The target is the endoribonuclease YoeB from an unclassified Synechococcus. The site considered here combines a strand near its N terminus with the neighboring helices.

Target sequence: MWRLLFTKDAEKDMANLFSVAPSTRKKVLELLQTIQEDPRRPPYKALKGDLKGALSRRVNHKHRLVYEILPEEKLVKMIPALTHYGD

Starting nanobody: QVQLQESGGGLVQPGGSLRLSCAASGFTVGDYIMSWVRQAPGEGREWVSYIDASGGPIMYADSVKGRFTIARDNVKNTLYLLMDSLKSDDTAVYYCARFSIVPVSPDFSYIEFVWGQGTQVTVSS

Structure prediction before any mutation:
Amino acid sequence: MWRLLFTKDAEKDMANLFSVAPSTRKKVLELLQTIQEDPRRPPYKALKGDLKGALSRRVNHKHRLVYEILPEEKLVKMIPALTHYGD
Amino acid sequence: QVQLQESGGGLVQPGGSLRLSCAASGFTVGDYIMSWVRQAPGEGREWVSYIDASGGPIMYADSVKGRFTIARDNVKNTLYLLMDSLKSDDTAVYYCARFSIVPVSPDFSYIEFVWGQGTQVTVSS
């Protein structure tokens, strides 16, 4: 199992997503579980540009979870949620 | 020490019913988001249901909606999954899980999922 690390900024964004709607909360929990079990299990998108090396997964039409994998520590670092990042 | 132990699985015919139990120790189930997750042979884990800590929303996967009921007994500190109208596609190992955010410093927290060992449900004619 991978450990999921949150900064205070990422934690605030996650808390907001958790409060939006029950279906959004369900999807976030499903995605966090998937990331903890295997952060590279498809489907996901590899980000480019300034966030090269980060991965993202869709929560809903507006939101994605963005994270970096730190394999030596068996750790996943959650990046503050983005309402719109790329298409 | 935080622990979860599932029980109540077994062999049942299609259309049958089962009640799964998840006994918790080291924490109060009413204080956390609690969930059921299942894993069929050769497949990844599938989220089945969750129940909010504050008595907030209960959610089900579309595949079990109307057939399964999640419930919590704070006196017995136990989470339940009541399964009705069982189908062969419901065959899986069923796990209960606790979700929490654990502060580790002023600037960082971890997400923690605590899992039980699972209980086998087999639906076979």

All structures and binding outcomes here are computational estimates, and none has been measured. Numbering is sequential along each chain, without an antibody scheme. Substitutions are always in the nanobody, and each mutant is compared with the template, the best design so far.

What does S109L do in CDR3, where the starting model is too uncertain to assign the serine any contacts? The mutant is a better predicted binder and becomes the template. L109 forms a backbone-to-backbone hydrogen bond with target F6 and rests against target F6 and E11, so its larger side chain may help settle the loop on the strand.

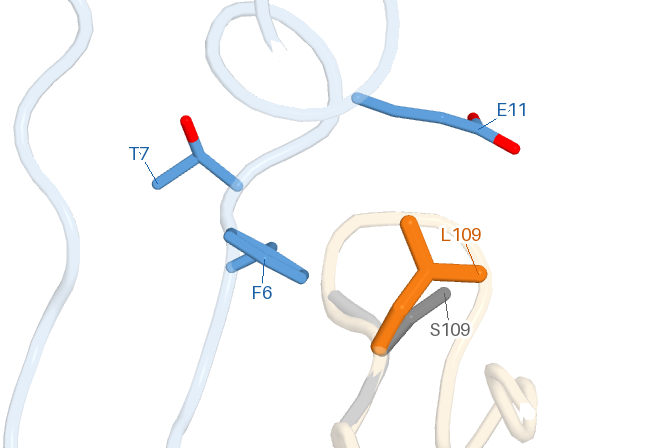
S109L beside target F6, T7 and E11, with the old side chain gray, the new one orange and target residues blue. Only one of the repeated predictions is pictured each time, with dashes for its possible hydrogen bonds; the description keeps to bonds found in a majority of the models.

What happens with I33E, I101L and L109S together? I33 in CDR1 grazes target R25 and L29, I101 in CDR3 leans on target F6, and L109 meets target F6 and E11. The result is a far poorer predicted binder. It cannot be placed reliably on the target, and the blame cannot be assigned to any one substitution.

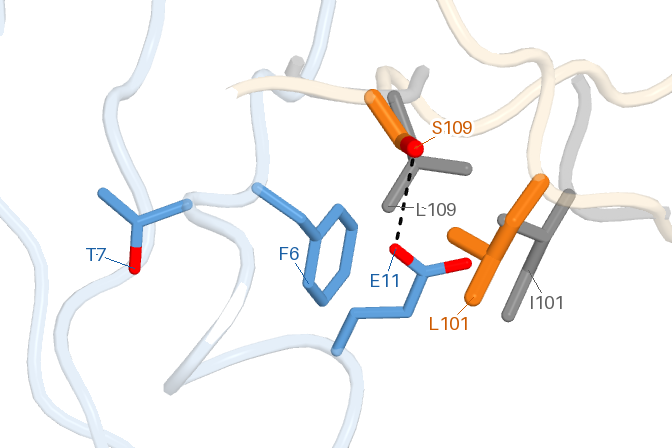
L109S and I101L near target F6, T7 and E11.

How does I101L fare alone, reshaping the side chain that lies against target F6? It gives a poorer predicted binder. The model settles on no dependable arrangement, so contacts cannot explain the loss.

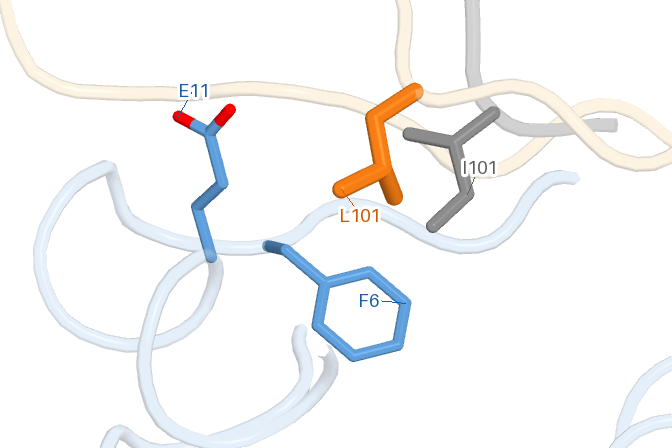
I101L near target F6 and E11.

And I33E alone, replacing the isoleucine that brushes target R25 and L29? This mutant is a far poorer predicted binder, with no trustworthy placement. Despite the nearby arginine, this template seems unable to accommodate the glutamate.

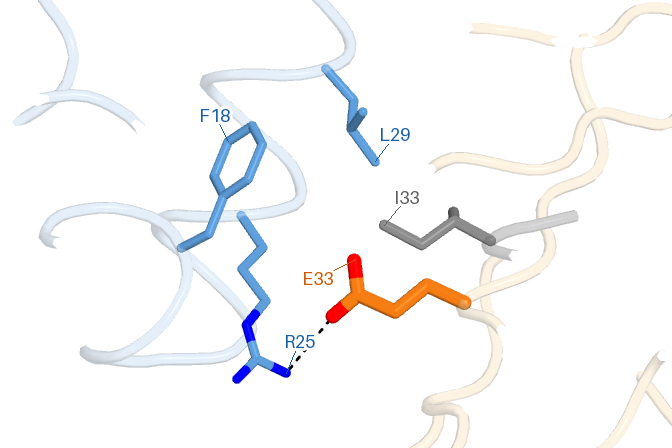
I33E with target F18, R25 and L29.

What follows from F99Y, at a CDR3 ring nestled among target F18, L29 and L32? A far poorer predicted binder results, and its docking is uncertain. The added hydroxyl plausibly lacks room or a hydrogen-bonding partner in this hydrophobic patch.

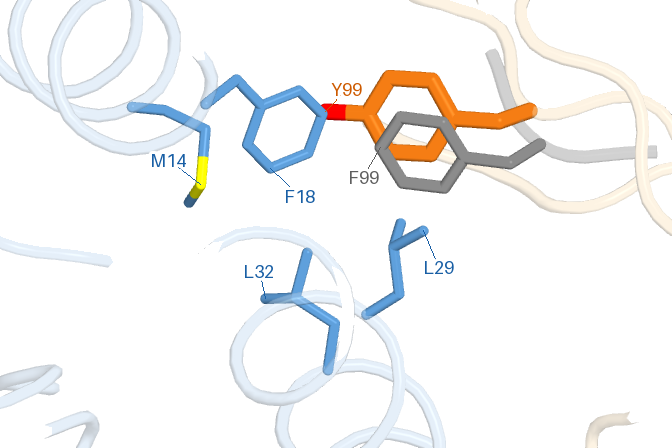
F99Y with target M14, F18, L29 and L32.

What if Y50W, F99M and F113Q are combined? Y50 in CDR2 touches target R25 and K26, F99 occupies the hydrophobic patch, and F113 in CDR3 meets target L32 and Q33. The combination is a far poorer predicted binder and yields no reliable complex. Losing the CDR3 rings or enlarging position 50 could be responsible.

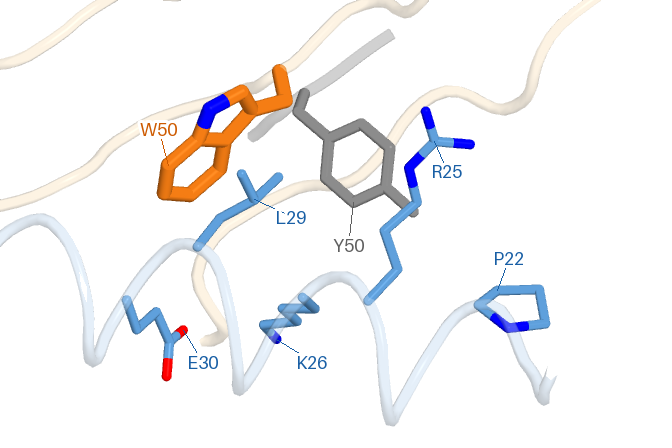
Y50W with target P22, R25, K26, L29 and E30.

How do Y50I, I101L and L109S work together? Y50 lies against target R25 and K26, I101 against target F6, and L109 against target F6 and E11. This is a better predicted binder, and all three substitutions enter the template.

I50 contacts target R25 and L29, while L101 reaches target F6, E11 and M14. S109 keeps the backbone bond to target F6 and hydrogen bonds to target E11. Elsewhere, binder I33 meets target F18 and binder E46 gains a salt bridge to target K26, while binder D52 loses its bridge to target R25, and binder P57 and M59 leave target P22 and S23, respectively. The interface appears to resettle, which may explain why I101L is now accommodated.

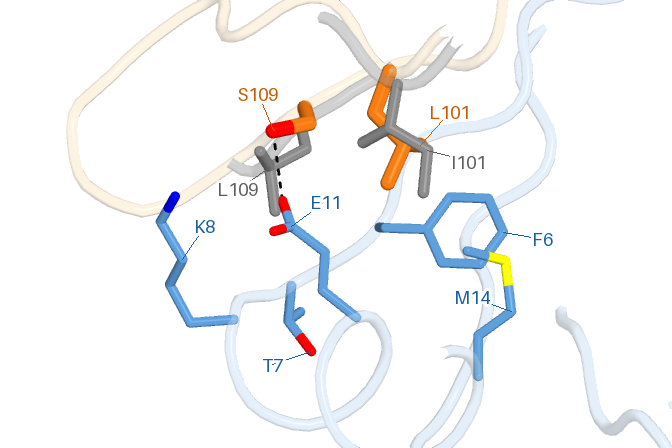
L109S and I101L with target F6, T7, K8, E11 and M14.

What comes of I33T, P106H and Y110H? I33 now touches target F18, while in CDR3 P106 skims target K8 and Y110 lies on target R3 and L5. The mutant is a far poorer predicted binder. Its placement is unresolved, leaving the cause open among the three substitutions.

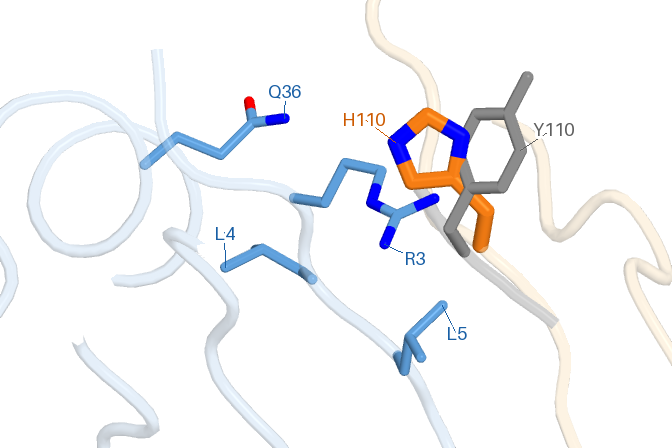
Y110H with target R3, L4, L5 and Q36.

What is the effect of F113M, where the ring sits against target L29, L32 and Q33? It makes a far poorer predicted binder, without a credible docked structure. Methionine is also hydrophobic, so the broad, rigid shape of phenylalanine probably matters.

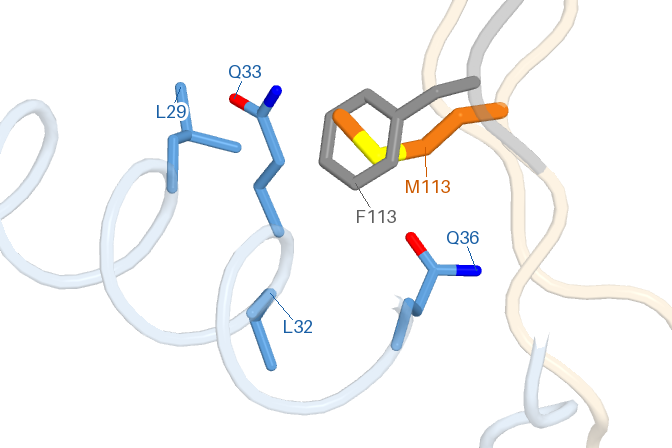
F113M with target L29, L32, Q33 and Q36.

What does I33E do in the present template, where the isoleucine touches target F18? Here it produces a far better predicted binder and is carried forward. E33 forms a salt bridge with target R25, and binder F99 gains contact with target F18, although binder I58 loses a backbone hydrogen bond to target R25.

The charge pair likely drives the gain, but it depends on its surroundings. This mutant differs from the earlier I33E, I101L and L109S combination only in having I50 instead of Y50. The smaller residue may leave glutamate more room to approach the arginine.

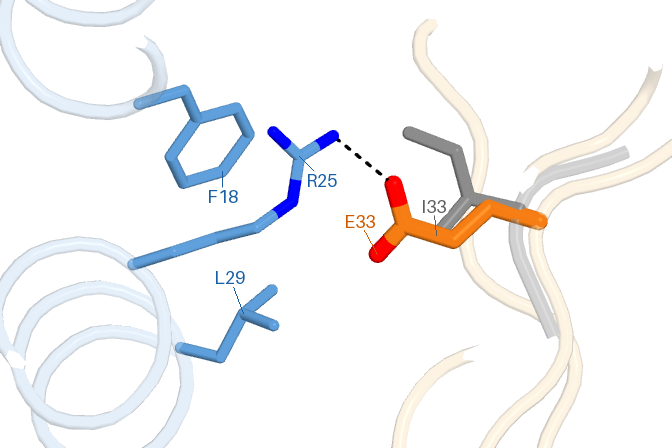
I33E with target F18, R25 and L29.

How does Y110L compare, exchanging the ring that rests on target R3 and L5? Predicted binding is about the same, and the template keeps Y110. Leucine touches the same residues, suggesting that this contact does not require an aromatic ring.

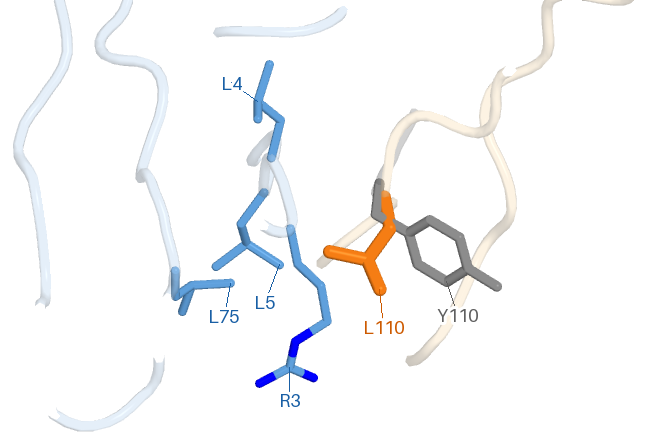
Y110L with target R3, L4, L5 and L75.

What about L101D, at the leucine that meets target F6, E11 and M14? The mutant is a far poorer predicted binder and cannot be positioned with confidence. Aspartate probably gives up hydrophobic packing while bringing a negative charge close to target E11.

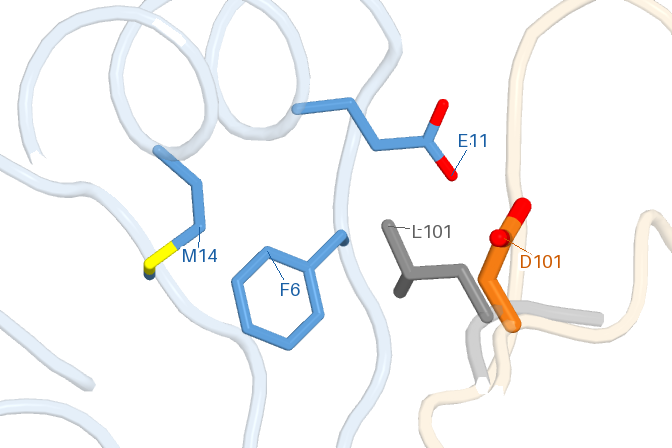
L101D with target F6, E11 and M14.

Where does M59W lead, given that this CDR2 methionine touches target P22 and K26? It leads to a far poorer predicted binder. Tryptophan keeps both contacts, and binder D52 regains its salt bridge with target R25. However, binder E46 and I50 lose their packing against target K26 and R25, respectively, and binder W47 loses a backbone hydrogen bond to target E30. The bulky ring may push neighboring parts of the interface out of position.

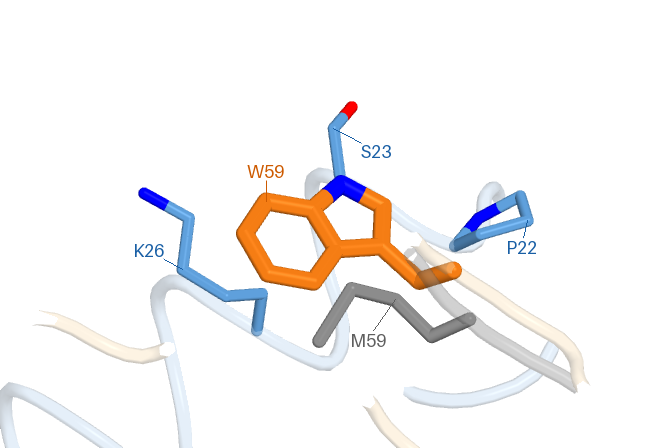
M59W with target P22, S23 and K26.

What results from I50Y, M59Y and Y110E together? I50 contacts target R25, M59 target P22 and K26, and Y110 target R3 and L5. This mutant is a poorer predicted binder. The new residues keep those partners and E110 adds a salt bridge to target R3, but binder E46 loses its bridge to target K26, and binder I58 and A61 draw away from target R25 and K26, respectively. The tyrosines' bulk may outweigh the new charge pair, though their effects are not isolated.

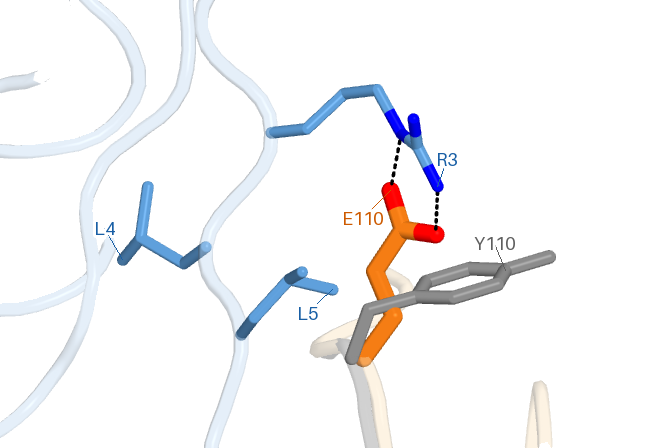
Y110E with target R3, L4 and L5.

How does S109I behave, replacing a serine that hydrogen bonds to target E11 and, through its backbone, to target F6? It is a comparable predicted binder, so S109 stays. Isoleucine preserves the backbone bond and contacts target F6, K8 and E11. Binder I111 takes over from F99 at target L32, while binder L101 loses target E11 and M14. These gains and losses seem to cancel.

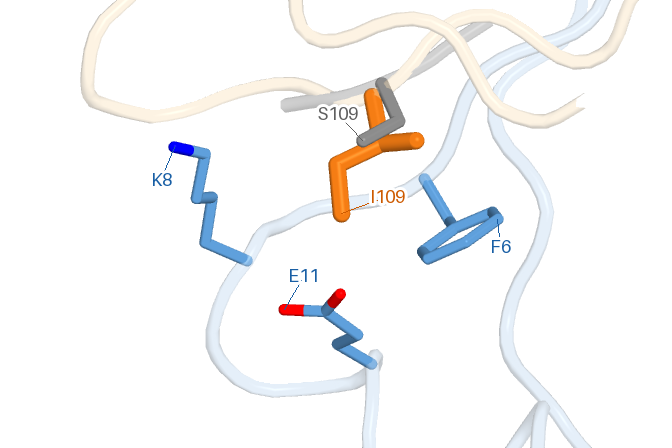
S109I with target F6, K8 and E11.

What does the charge reversal D107R do at a CDR3 residue whose backbone pairs with that of target K8? Predicted binding is essentially unchanged, and the template retains D107. Arginine makes the same backbone hydrogen bond, which probably explains why charge matters little here.

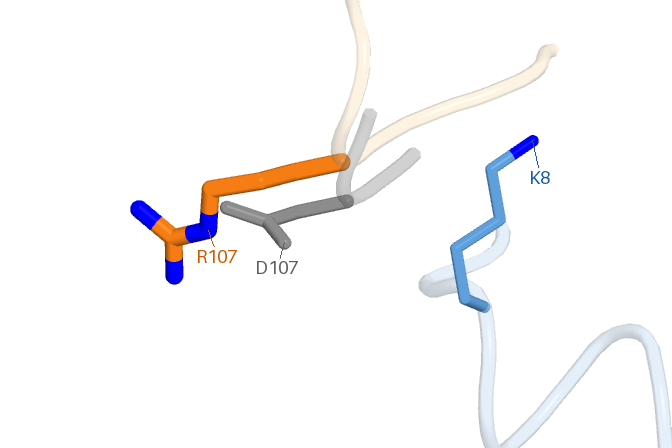
D107R beside target K8.

The best design overall carries I33E, Y50I and I101L, and is a far better predicted binder than the start, with a confidently modelled interface.

Final sequence: QVQLQESGGGLVQPGGSLRLSCAASGFTVGDYEMSWVRQAPGEGREWVSIIDASGGPIMYADSVKGRFTIARDNVKNTLYLLMDSLKSDDTAVYYCARFSLVPVSPDFSYIEFVWGQGTQVTVSS

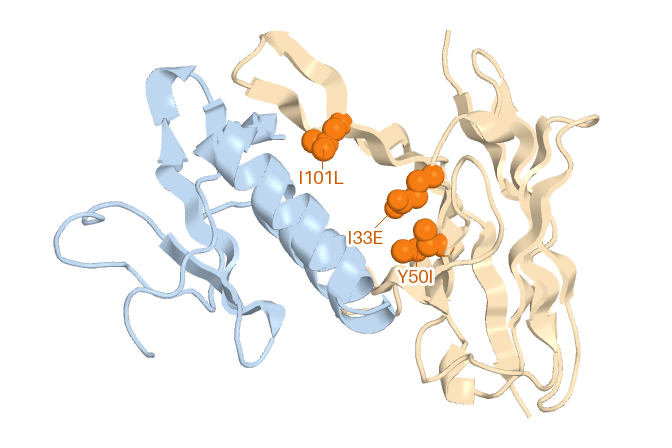
The whole final complex, with the target pale blue, the binder pale orange and side chains that differ from the start as orange spheres.

Against the target's helices, the predictions favor phenylalanines at binder positions 99 and 113, together covering target F18, L29 and L32. They also favor E33 paired with target R25, supported by the compact I50. The framework contributes too, with binder E46 bridging to target K26 and binder W47 lying along target L29, E30 and Q33.

Along the target's strand, they favor backbone pairing from binder positions 107, 109 and 111 to target K8, F6 and L4, with a hydrophobic residue at binder position 101 against target F6. Binder positions 107, 109 and 110 allow some variety in side chain. The predictions argue against a hydroxyl at 99, an acid at 101, methionine at 113, tryptophan at 59, and introducing E33 while position 50 still holds a tyrosine.